Researcher: What is the target?

Modeller: It is a Kribbella protein containing a resolvase/invertase-type recombinase catalytic domain, and the sequence may cover just one domain. The site is mostly helical, with hydrophobic patches among charged side chains.

Researcher: The target sequence is: MTDYTRPLLLGYARRDLYLSDQHVARLKAELTKFAAVEGFAMGSTYVEHRESAPAAFNAMVDSIHRYELTAVVIPDWRHLALIGDPERIKQEFERVTGARFMLYDPGP

The starting antibody Fv is: VH: EVQLVESGGGLIQPGGSLRLSCAASGLTDDFYTDSWVRQAPGKGLEWVSVIWFFGFTRYADSVKGRFTISRDNSKNTLYLQMNSLRAEDTAVYYCARTYDFEESWGQGTLVTVSS VL: DIQMTQSPSSLSASVGDRVTITCQASQDVRKFLNWYQQKPGKAPKLLIYDASNLQTGVPSRFSGSGSGTDFTFTISSLQPEDIATYYCQQDFGNRYTFGQGTRLEIK

This is the structural model for those sequences.
Amino acid sequence: MTDYTRPLLLGYARRDLYLSDQHVARLKAELTKFAAVEGFAMGSTYVEHRESAPAAFNAMVDSIHRYELTAVVIPDWRHLALIGDPERIKQEFERVTGARFMLYDPGP
Amino acid sequence: EVQLVESGGGLIQPGGSLRLSCAASGLTDDFYTDSWVRQAPGKGLEWVSVIWFFGFTRYADSVKGRFTISRDNSKNTLYLQMNSLRAEDTAVYYCARTYDFEESWGQGTLVTVSS
Amino acid sequence: DIQMTQSPSSLSASVGDRVTITCQASQDVRKFLNWYQQKPGKAPKLLIYDASNLQTGVPSRFSGSGSGTDFTFTISSLQPEDIATYYCQQDFGNRYTFGQGTRLEIK
Repeated sequence: MTDYTRPLLLGYARRDLYLSDQHVARLKAELTKFAAVEGFAMGSTYVEHRESAPAAFNAMVDSIHRYELTAVVIPDWRHLALIGDPERIKQEFERVTGARFMLYDPGP
Repeated sequence: EVQLVESGGGLIQPGGSLRLSCAASGLTDDFYTDSWVRQAPGKGLEWVSVIWFFGFTRYADSVKGRFTISRDNSKNTLYLQMNSLRAEDTAVYYCARTYDFEESWGQGTLVTVSS
Repeated sequence: DIQMTQSPSSLSASVGDRVTITCQASQDVRKFLNWYQQKPGKAPKLLIYDASNLQTGVPSRFSGSGSGTDFTFTISSLQPEDIATYYCQQDFGNRYTFGQGTRLEIK
């Protein structure tokens, strides 16, 4: 049951940083907890595969535009590195969508 | 360094169609954004269209529905398909590529729409 | 569309003068505002991106500042080769827009 009183948060992650689909499932559960703490309802998590990159990122951007979303959670900046330089991607993502990245694990 | 060369401009009647090409040379990573910008004779710059490196496209209202930006990565070539051309589409058309915090422009190609 | 209004539309100054051009957006464009130089018969050249970042190879006498809706472009000491038309351009969101241009001449 979708919580229509909270904005929707999407997720994005690289498959190749995890050992198995089970590890990715645990990540998705953790991102759902993160969304709740941050005041969001959790939507889809887009998982990028090296051989088809950047197809998942493109699908995510399409969903942002379709639903006029404001944020995407990623585990950390390494997850953007499969498709290019994370700082450039962060800037271009904001430019094109008006949305921002949130970090699940922001580091130091 | 990226170099861009436009081609395909010329004289066309109102209602006609024309396809512009922009051949890119030089190495970049896959993270670049391509755009078309036009300039009517004696006038300022007008953005026409952009294709983001992820494949999403945007168009100026004046051309939406009539123009289509596309890219053939195997040929490193940007295209602008222009349909239902009007006299107000007369301009020099530039292609531009933004990559690695740099931007390269072509020399421009003239499109004239006249009866 | 987001309208970009440049001031002044034309400007005449002496070599060595400080030149300031302003650009006002009709809506918040955050810091996604660029400045271009165009000389007659040439393609535009990017000077400053994202409000304040100087493009590689552009002389340090050029600078930019601002965010949101109000932006400023400055040439600290005008040189003869700076004769051109200058444009601001916003590239935020769905549609990009250029200002109407500022023609800069040397007295």

How does it sit on the site?

Modeller: Numbering is sequential along each chain; H: and L: mark the heavy and light chains, and unprefixed residues are the target's. CDR-H2 lays aromatic rings around F57, V61, I83 and V96, CDR-H1 meets R88, and the light chain gathers around E94, R95 and G98. All the structures here, and every gain, loss or neutral effect, are computed estimates rather than measurements.

Researcher: With that design as the template, what does H:F54W in CDR-H2 do?

Modeller: It is expected to enhance affinity greatly. The phenylalanine lies against P54, F57, N58 and I83. Tryptophan gives up P54 but keeps F57 and I83, reaches V96 and hydrogen-bonds to N58. A larger ring with a hydrogen-bond donor probably suits this hydrophobic patch and its polar rim. Elsewhere, H:F31 gains D85, H:F53 gains R88, and H:R58 forms a salt bridge with D62. This variant becomes the template.

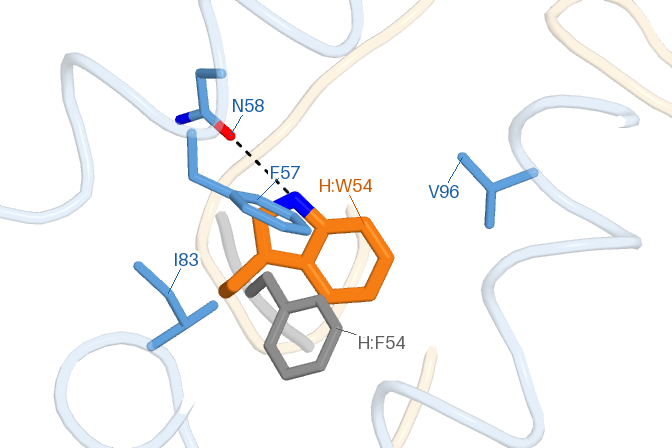
H:F54W beside target F57, N58, I83 and V96, with the old binder overlaid on the new pose, the old side chain gray, the new one orange and target residues blue. Dashes in these pictures mark polar contacts in a single prediction; some don't hold up in repeat predictions, and the text doesn't count them.

Researcher: What about H:G55L + L:G93K, in CDR-H2 and CDR-L3?

Modeller: This variant is expected to be a stronger binder. H:L55 only grazes N58, as the glycine does. L:K93 preserves the backbone hydrogen bond with R95 and adds packing against T97 and G98. Its long side chain seems the likelier contributor, though this pair cannot separate the two. Both substitutions enter the template.

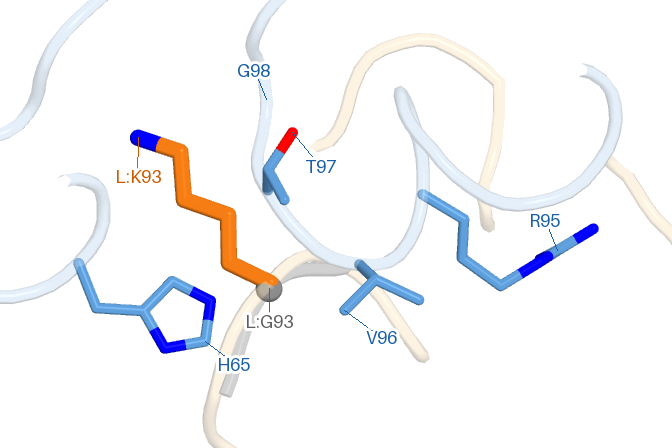
L:G93K with target H65, R95, V96, T97 and G98.

Researcher: And H:F53K + L:F32Y, in CDR-H2 and CDR-L1?

Modeller: Together they are expected to reduce affinity. H:F53 rests on R88 and I89, whereas lysine leaves both and just brushes I83; a positive charge may be unwelcome so near an arginine. H:W54 also loses a hydrogen bond to N58. L:Y32 keeps the packing on E94 and R95 and adds a hydrogen bond to E94, so I suspect the lysine. The template stands.

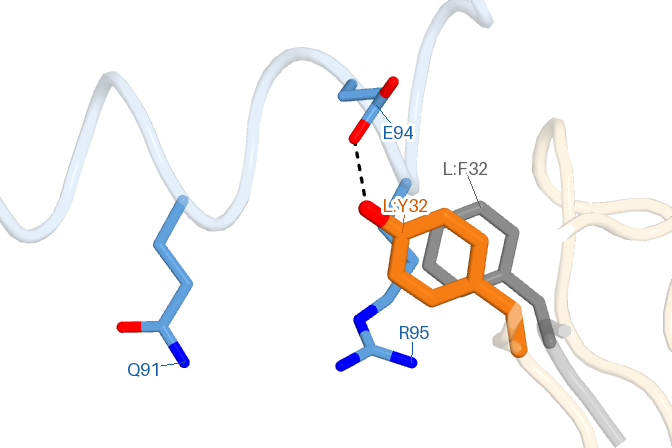
L:F32Y with target Q91, E94 and R95.

Researcher: How does H:F56Y, in CDR-H2, fare?

Modeller: It is expected to leave affinity about the same. Either ring covers N58, V61, D62, H65 and V96. The new hydroxyl hydrogen-bonds to D62, but H:R58 loses its bond to H65, and the two effects may cancel. The template keeps phenylalanine.

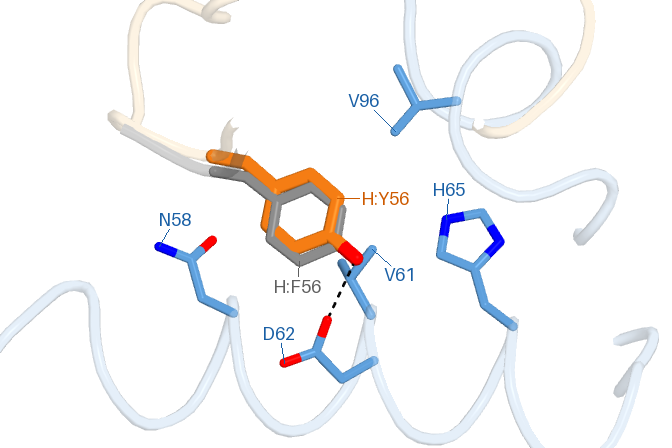
H:F56Y with target N58, V61, D62, H65 and V96.

Researcher: What happens with H:F31L + L:R30Y, in the first CDR of each chain?

Modeller: A much weaker binder is expected, with no reliable pose. In the template, H:F31 lies across G84, D85 and R88, and its backbone hydrogen-bonds to R88. L:R30 makes a salt bridge with E94 and a hydrogen bond to the G98 backbone. Leucine offers no flat ring and tyrosine no positive charge, so either could be responsible. Neither is kept.

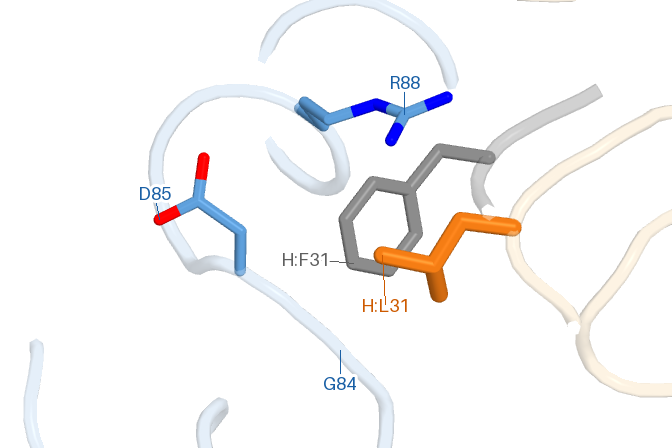
H:F31L with target G84, D85 and R88.

Researcher: And L:F32Y + L:F92I, in CDR-L1 and CDR-L3?

Modeller: These are expected to reduce affinity sharply and are not retained. The complex cannot be placed with confidence, leaving only the old contacts to consult: L:F32 against E94 and R95, L:F92 against R95 and G98. An earlier variant holds a pose with L:Y32, which casts suspicion on the isoleucine. Its branched side chain may cover this surface less well than a ring.

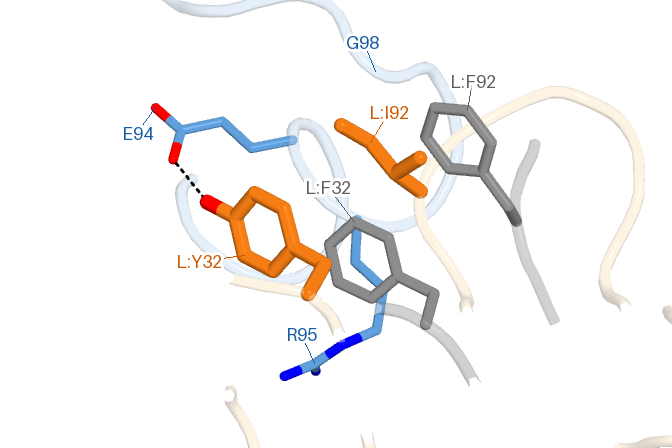
L:F92I and L:F32Y with target E94, R95 and G98.

Researcher: What of H:F53N + H:R58K, both in CDR-H2?

Modeller: The variant is expected to be a weaker binder. The small, polar asparagine abandons R88 and I89 and hardly reaches I83. H:K58 retains the charge but loses the arginine's salt bridge with D62 and hydrogen bond to H65, perhaps for lack of reach. H:F31 also shifts from G84 and D85 toward I89. The cost cannot be divided between the substitutions, and the template is unchanged.

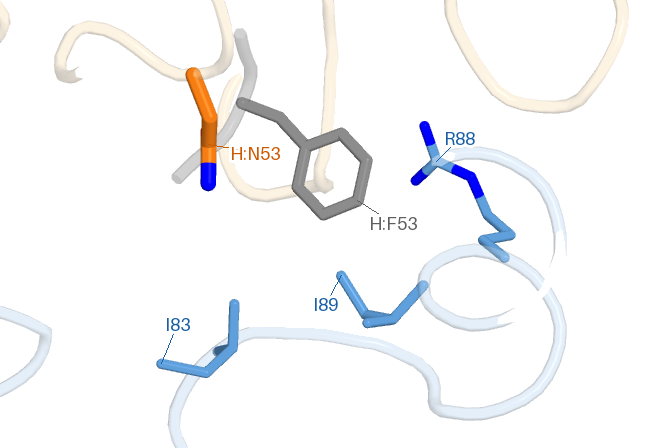
H:F53N with target I83, R88 and I89.

Researcher: In the same loop, how about H:W54P + H:F56N?

Modeller: That pair is expected to reduce affinity greatly. Proline touches only P54 and N58, giving up the tryptophan's hydrogen bonds and its packing on F57, I83, E92 and V96. Asparagine retains just V61 from the broad footprint of H:F56. H:F53 also comes away from R88 and I89. Removing both rings probably leaves the hydrophobic patch poorly covered, and proline may distort the loop. Both are discarded.

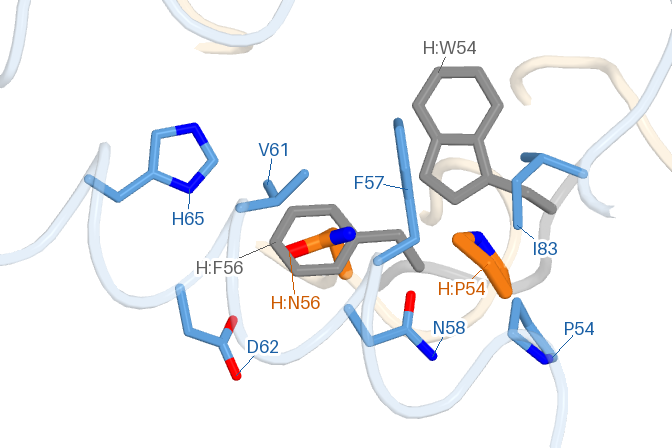
H:W54P and H:F56N with target P54, F57, N58, V61, D62, H65 and I83.

Researcher: What do L:D50F + L:K93Q do, in CDR-L2 and CDR-L3?

Modeller: They are expected to make a far weaker binder, and no dependable pose emerges. L:D50 forms a salt bridge with R95 that phenylalanine cannot supply. Glutamine could in principle keep the backbone bond of L:K93, so the lost acid is the more plausible cause, though it is not isolated. The template stays.

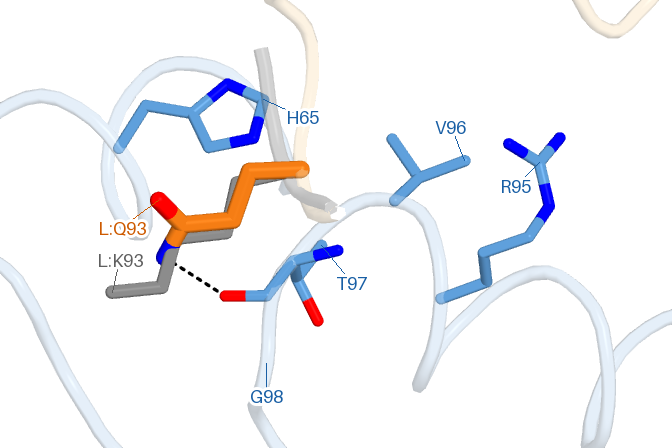
L:K93Q with target H65, R95, V96, T97 and G98.

Researcher: And the reversion L:K93G alone?

Modeller: It is expected to reduce affinity. The backbone hydrogen bond with R95 survives, but the packing on T97 and G98 disappears. Since H:L55 is still present, this shows that the lysine makes its own predicted contribution, probably through that packing. It stays in the template.

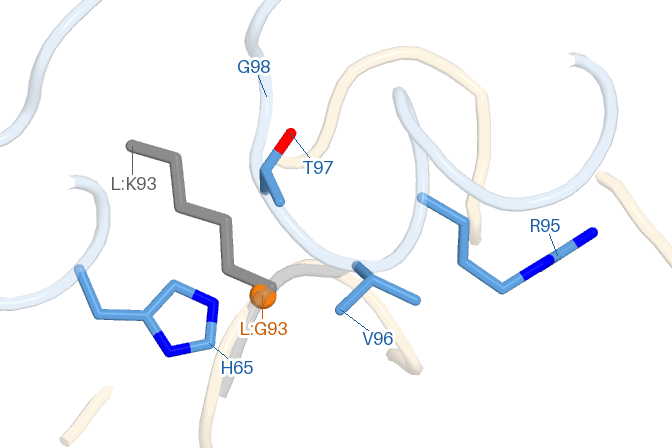
L:K93G with target H65, R95, V96, T97 and G98.

Researcher: How does H:Y99H + L:F32T, in CDR-H3 and CDR-L1, compare?

Modeller: This is expected to be a much weaker binder, without a trustworthy pose. H:Y99 only skims R88, while L:F32 lies against E94 and R95, where threonine is probably too short to replace it. The tyrosine could also support its own loop, so histidine may share the cost. Neither is carried forward.

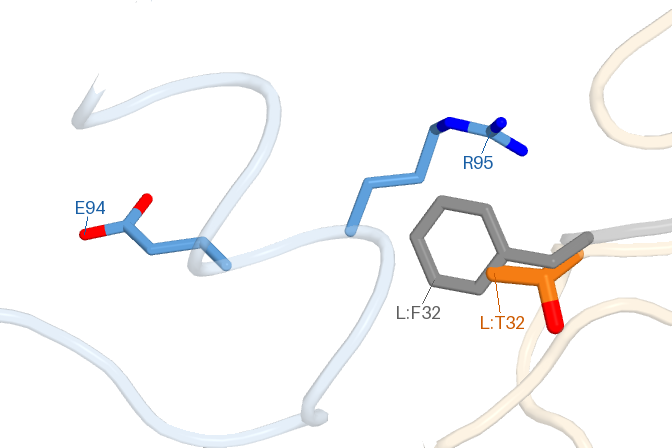
L:F32T with target E94 and R95.

Researcher: What about L:D91F + L:F92L in CDR-L3?

Modeller: A large reduction in affinity is expected, and the binding mode is uncertain. L:D91 packs against R95 and pairs with its charge, while L:F92 covers R95 and G98. The variant removes an acid and the neighbouring ring together, plausibly dismantling the arginine's surroundings. The template keeps both original residues.

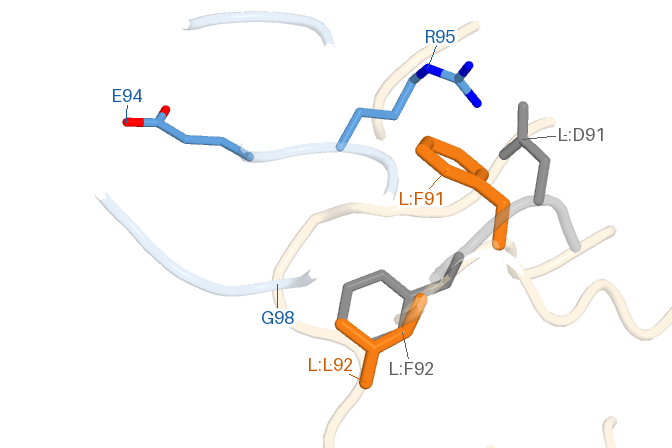
L:F92L and L:D91F with target E94, R95 and G98.

Researcher: And H:F53K + L:K93G in combination?

Modeller: They are expected to reduce affinity greatly. H:K53 finds no stable contact in place of R88 and I89, and L:G93 keeps only its backbone bond. H:F31 moves off G84 and D85, and H:W54 trades F57 for P54. The drop exceeds that for L:K93G alone, suggesting that losing H:F53 carries its own cost. The template is unaltered.

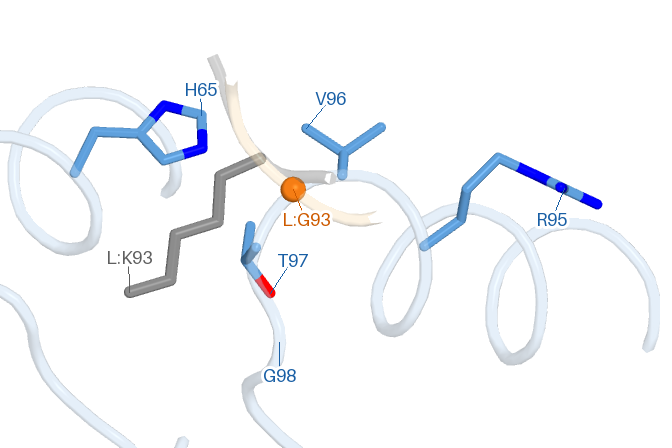
L:K93G with target H65, R95, V96, T97 and G98.

Researcher: What follows from H:F56Y + L:N94S, in CDR-H2 and CDR-L3?

Modeller: The pair is expected to enhance affinity. L:N94 simply rests against H65, whereas the smaller serine hydrogen-bonds to H65 and to the V96 backbone, and its own backbone also bonds with V96. H:Y56 leaves V96 and bonds to D62. Meanwhile H:R58 loses its salt bridge with D62, L:F92 leaves R95, and L:K93 leaves T97. Because H:F56Y alone is neutral, the serine probably drives the gain, possibly in cooperation with the tyrosine. Both join the template.

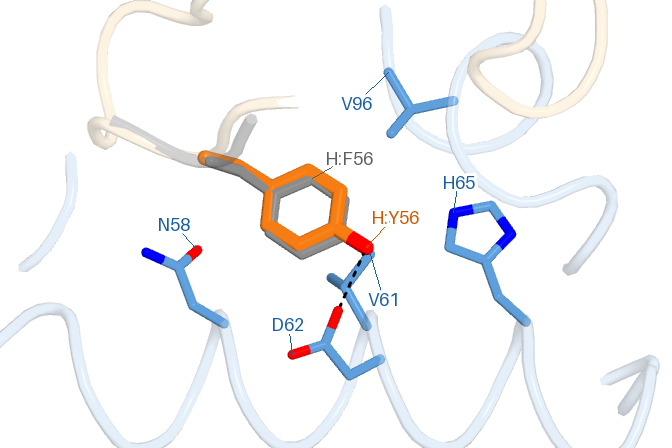
H:F56Y with target N58, V61, D62, H65 and V96.

Researcher: And H:R58M in CDR-H2?

Modeller: No appreciable change in affinity is expected. In this template the arginine only grazes H65, so there is probably little to lose when methionine makes no lasting contact. L:S94 does lose its backbone-to-backbone bond with V96, without evident cost. The template retains arginine.

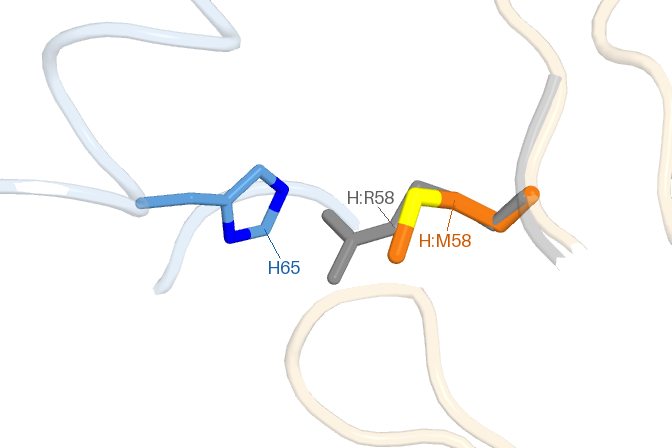
H:R58M with target H65.

Researcher: Which design comes out best overall?

Modeller: The one carrying H:F54W + H:G55L + H:F56Y + L:G93K + L:N94S. It is expected to be a far stronger binder than the start, and its interface is predicted with confidence.

Its sequence is: VH: EVQLVESGGGLIQPGGSLRLSCAASGLTDDFYTDSWVRQAPGKGLEWVSVIWFWLYTRYADSVKGRFTISRDNSKNTLYLQMNSLRAEDTAVYYCARTYDFEESWGQGTLVTVSS VL: DIQMTQSPSSLSASVGDRVTITCQASQDVRKFLNWYQQKPGKAPKLLIYDASNLQTGVPSRFSGSGSGTDFTFTISSLQPEDIATYYCQQDFKSRYTFGQGTRLEIK

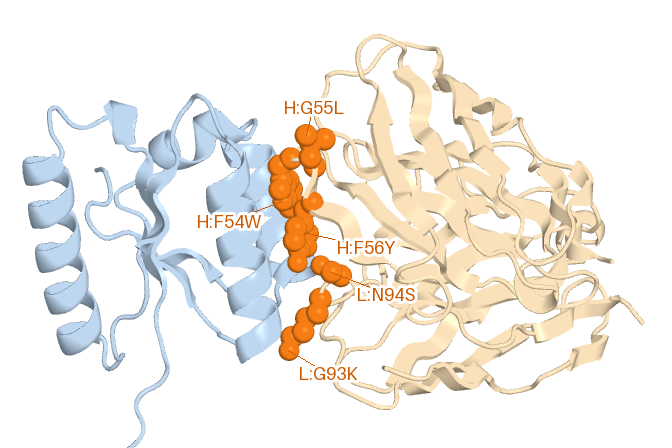
The whole final complex, with the target pale blue, the binder pale orange and side chains that differ from the start as orange spheres.

Researcher: So what does this target want from a binder?

Modeller: The predictions favor an aromatic CDR-H2: tryptophan at H:54 against F57, I83 and V96, bonding to N58; phenylalanine at H:53 over R88 and I89; and phenylalanine or tyrosine at H:56 over V61. On the light chain, they favor lysine at L:93 beside G98 and, at least alongside H:Y56, a small hydrogen-bonding serine at L:94 for H65 and V96.

They also favor keeping the acids L:D50 and L:D91 at R95, the basic L:R30 at E94, and the rings at H:31, L:32 and L:92, although that evidence comes only from paired substitutions. H:D29 pairs with R88 but is never varied, and H:58 tolerates methionine in the final setting. The changes to avoid are replacing interface rings with small, aliphatic or charged side chains, and removing the charged partners of E94 and R95.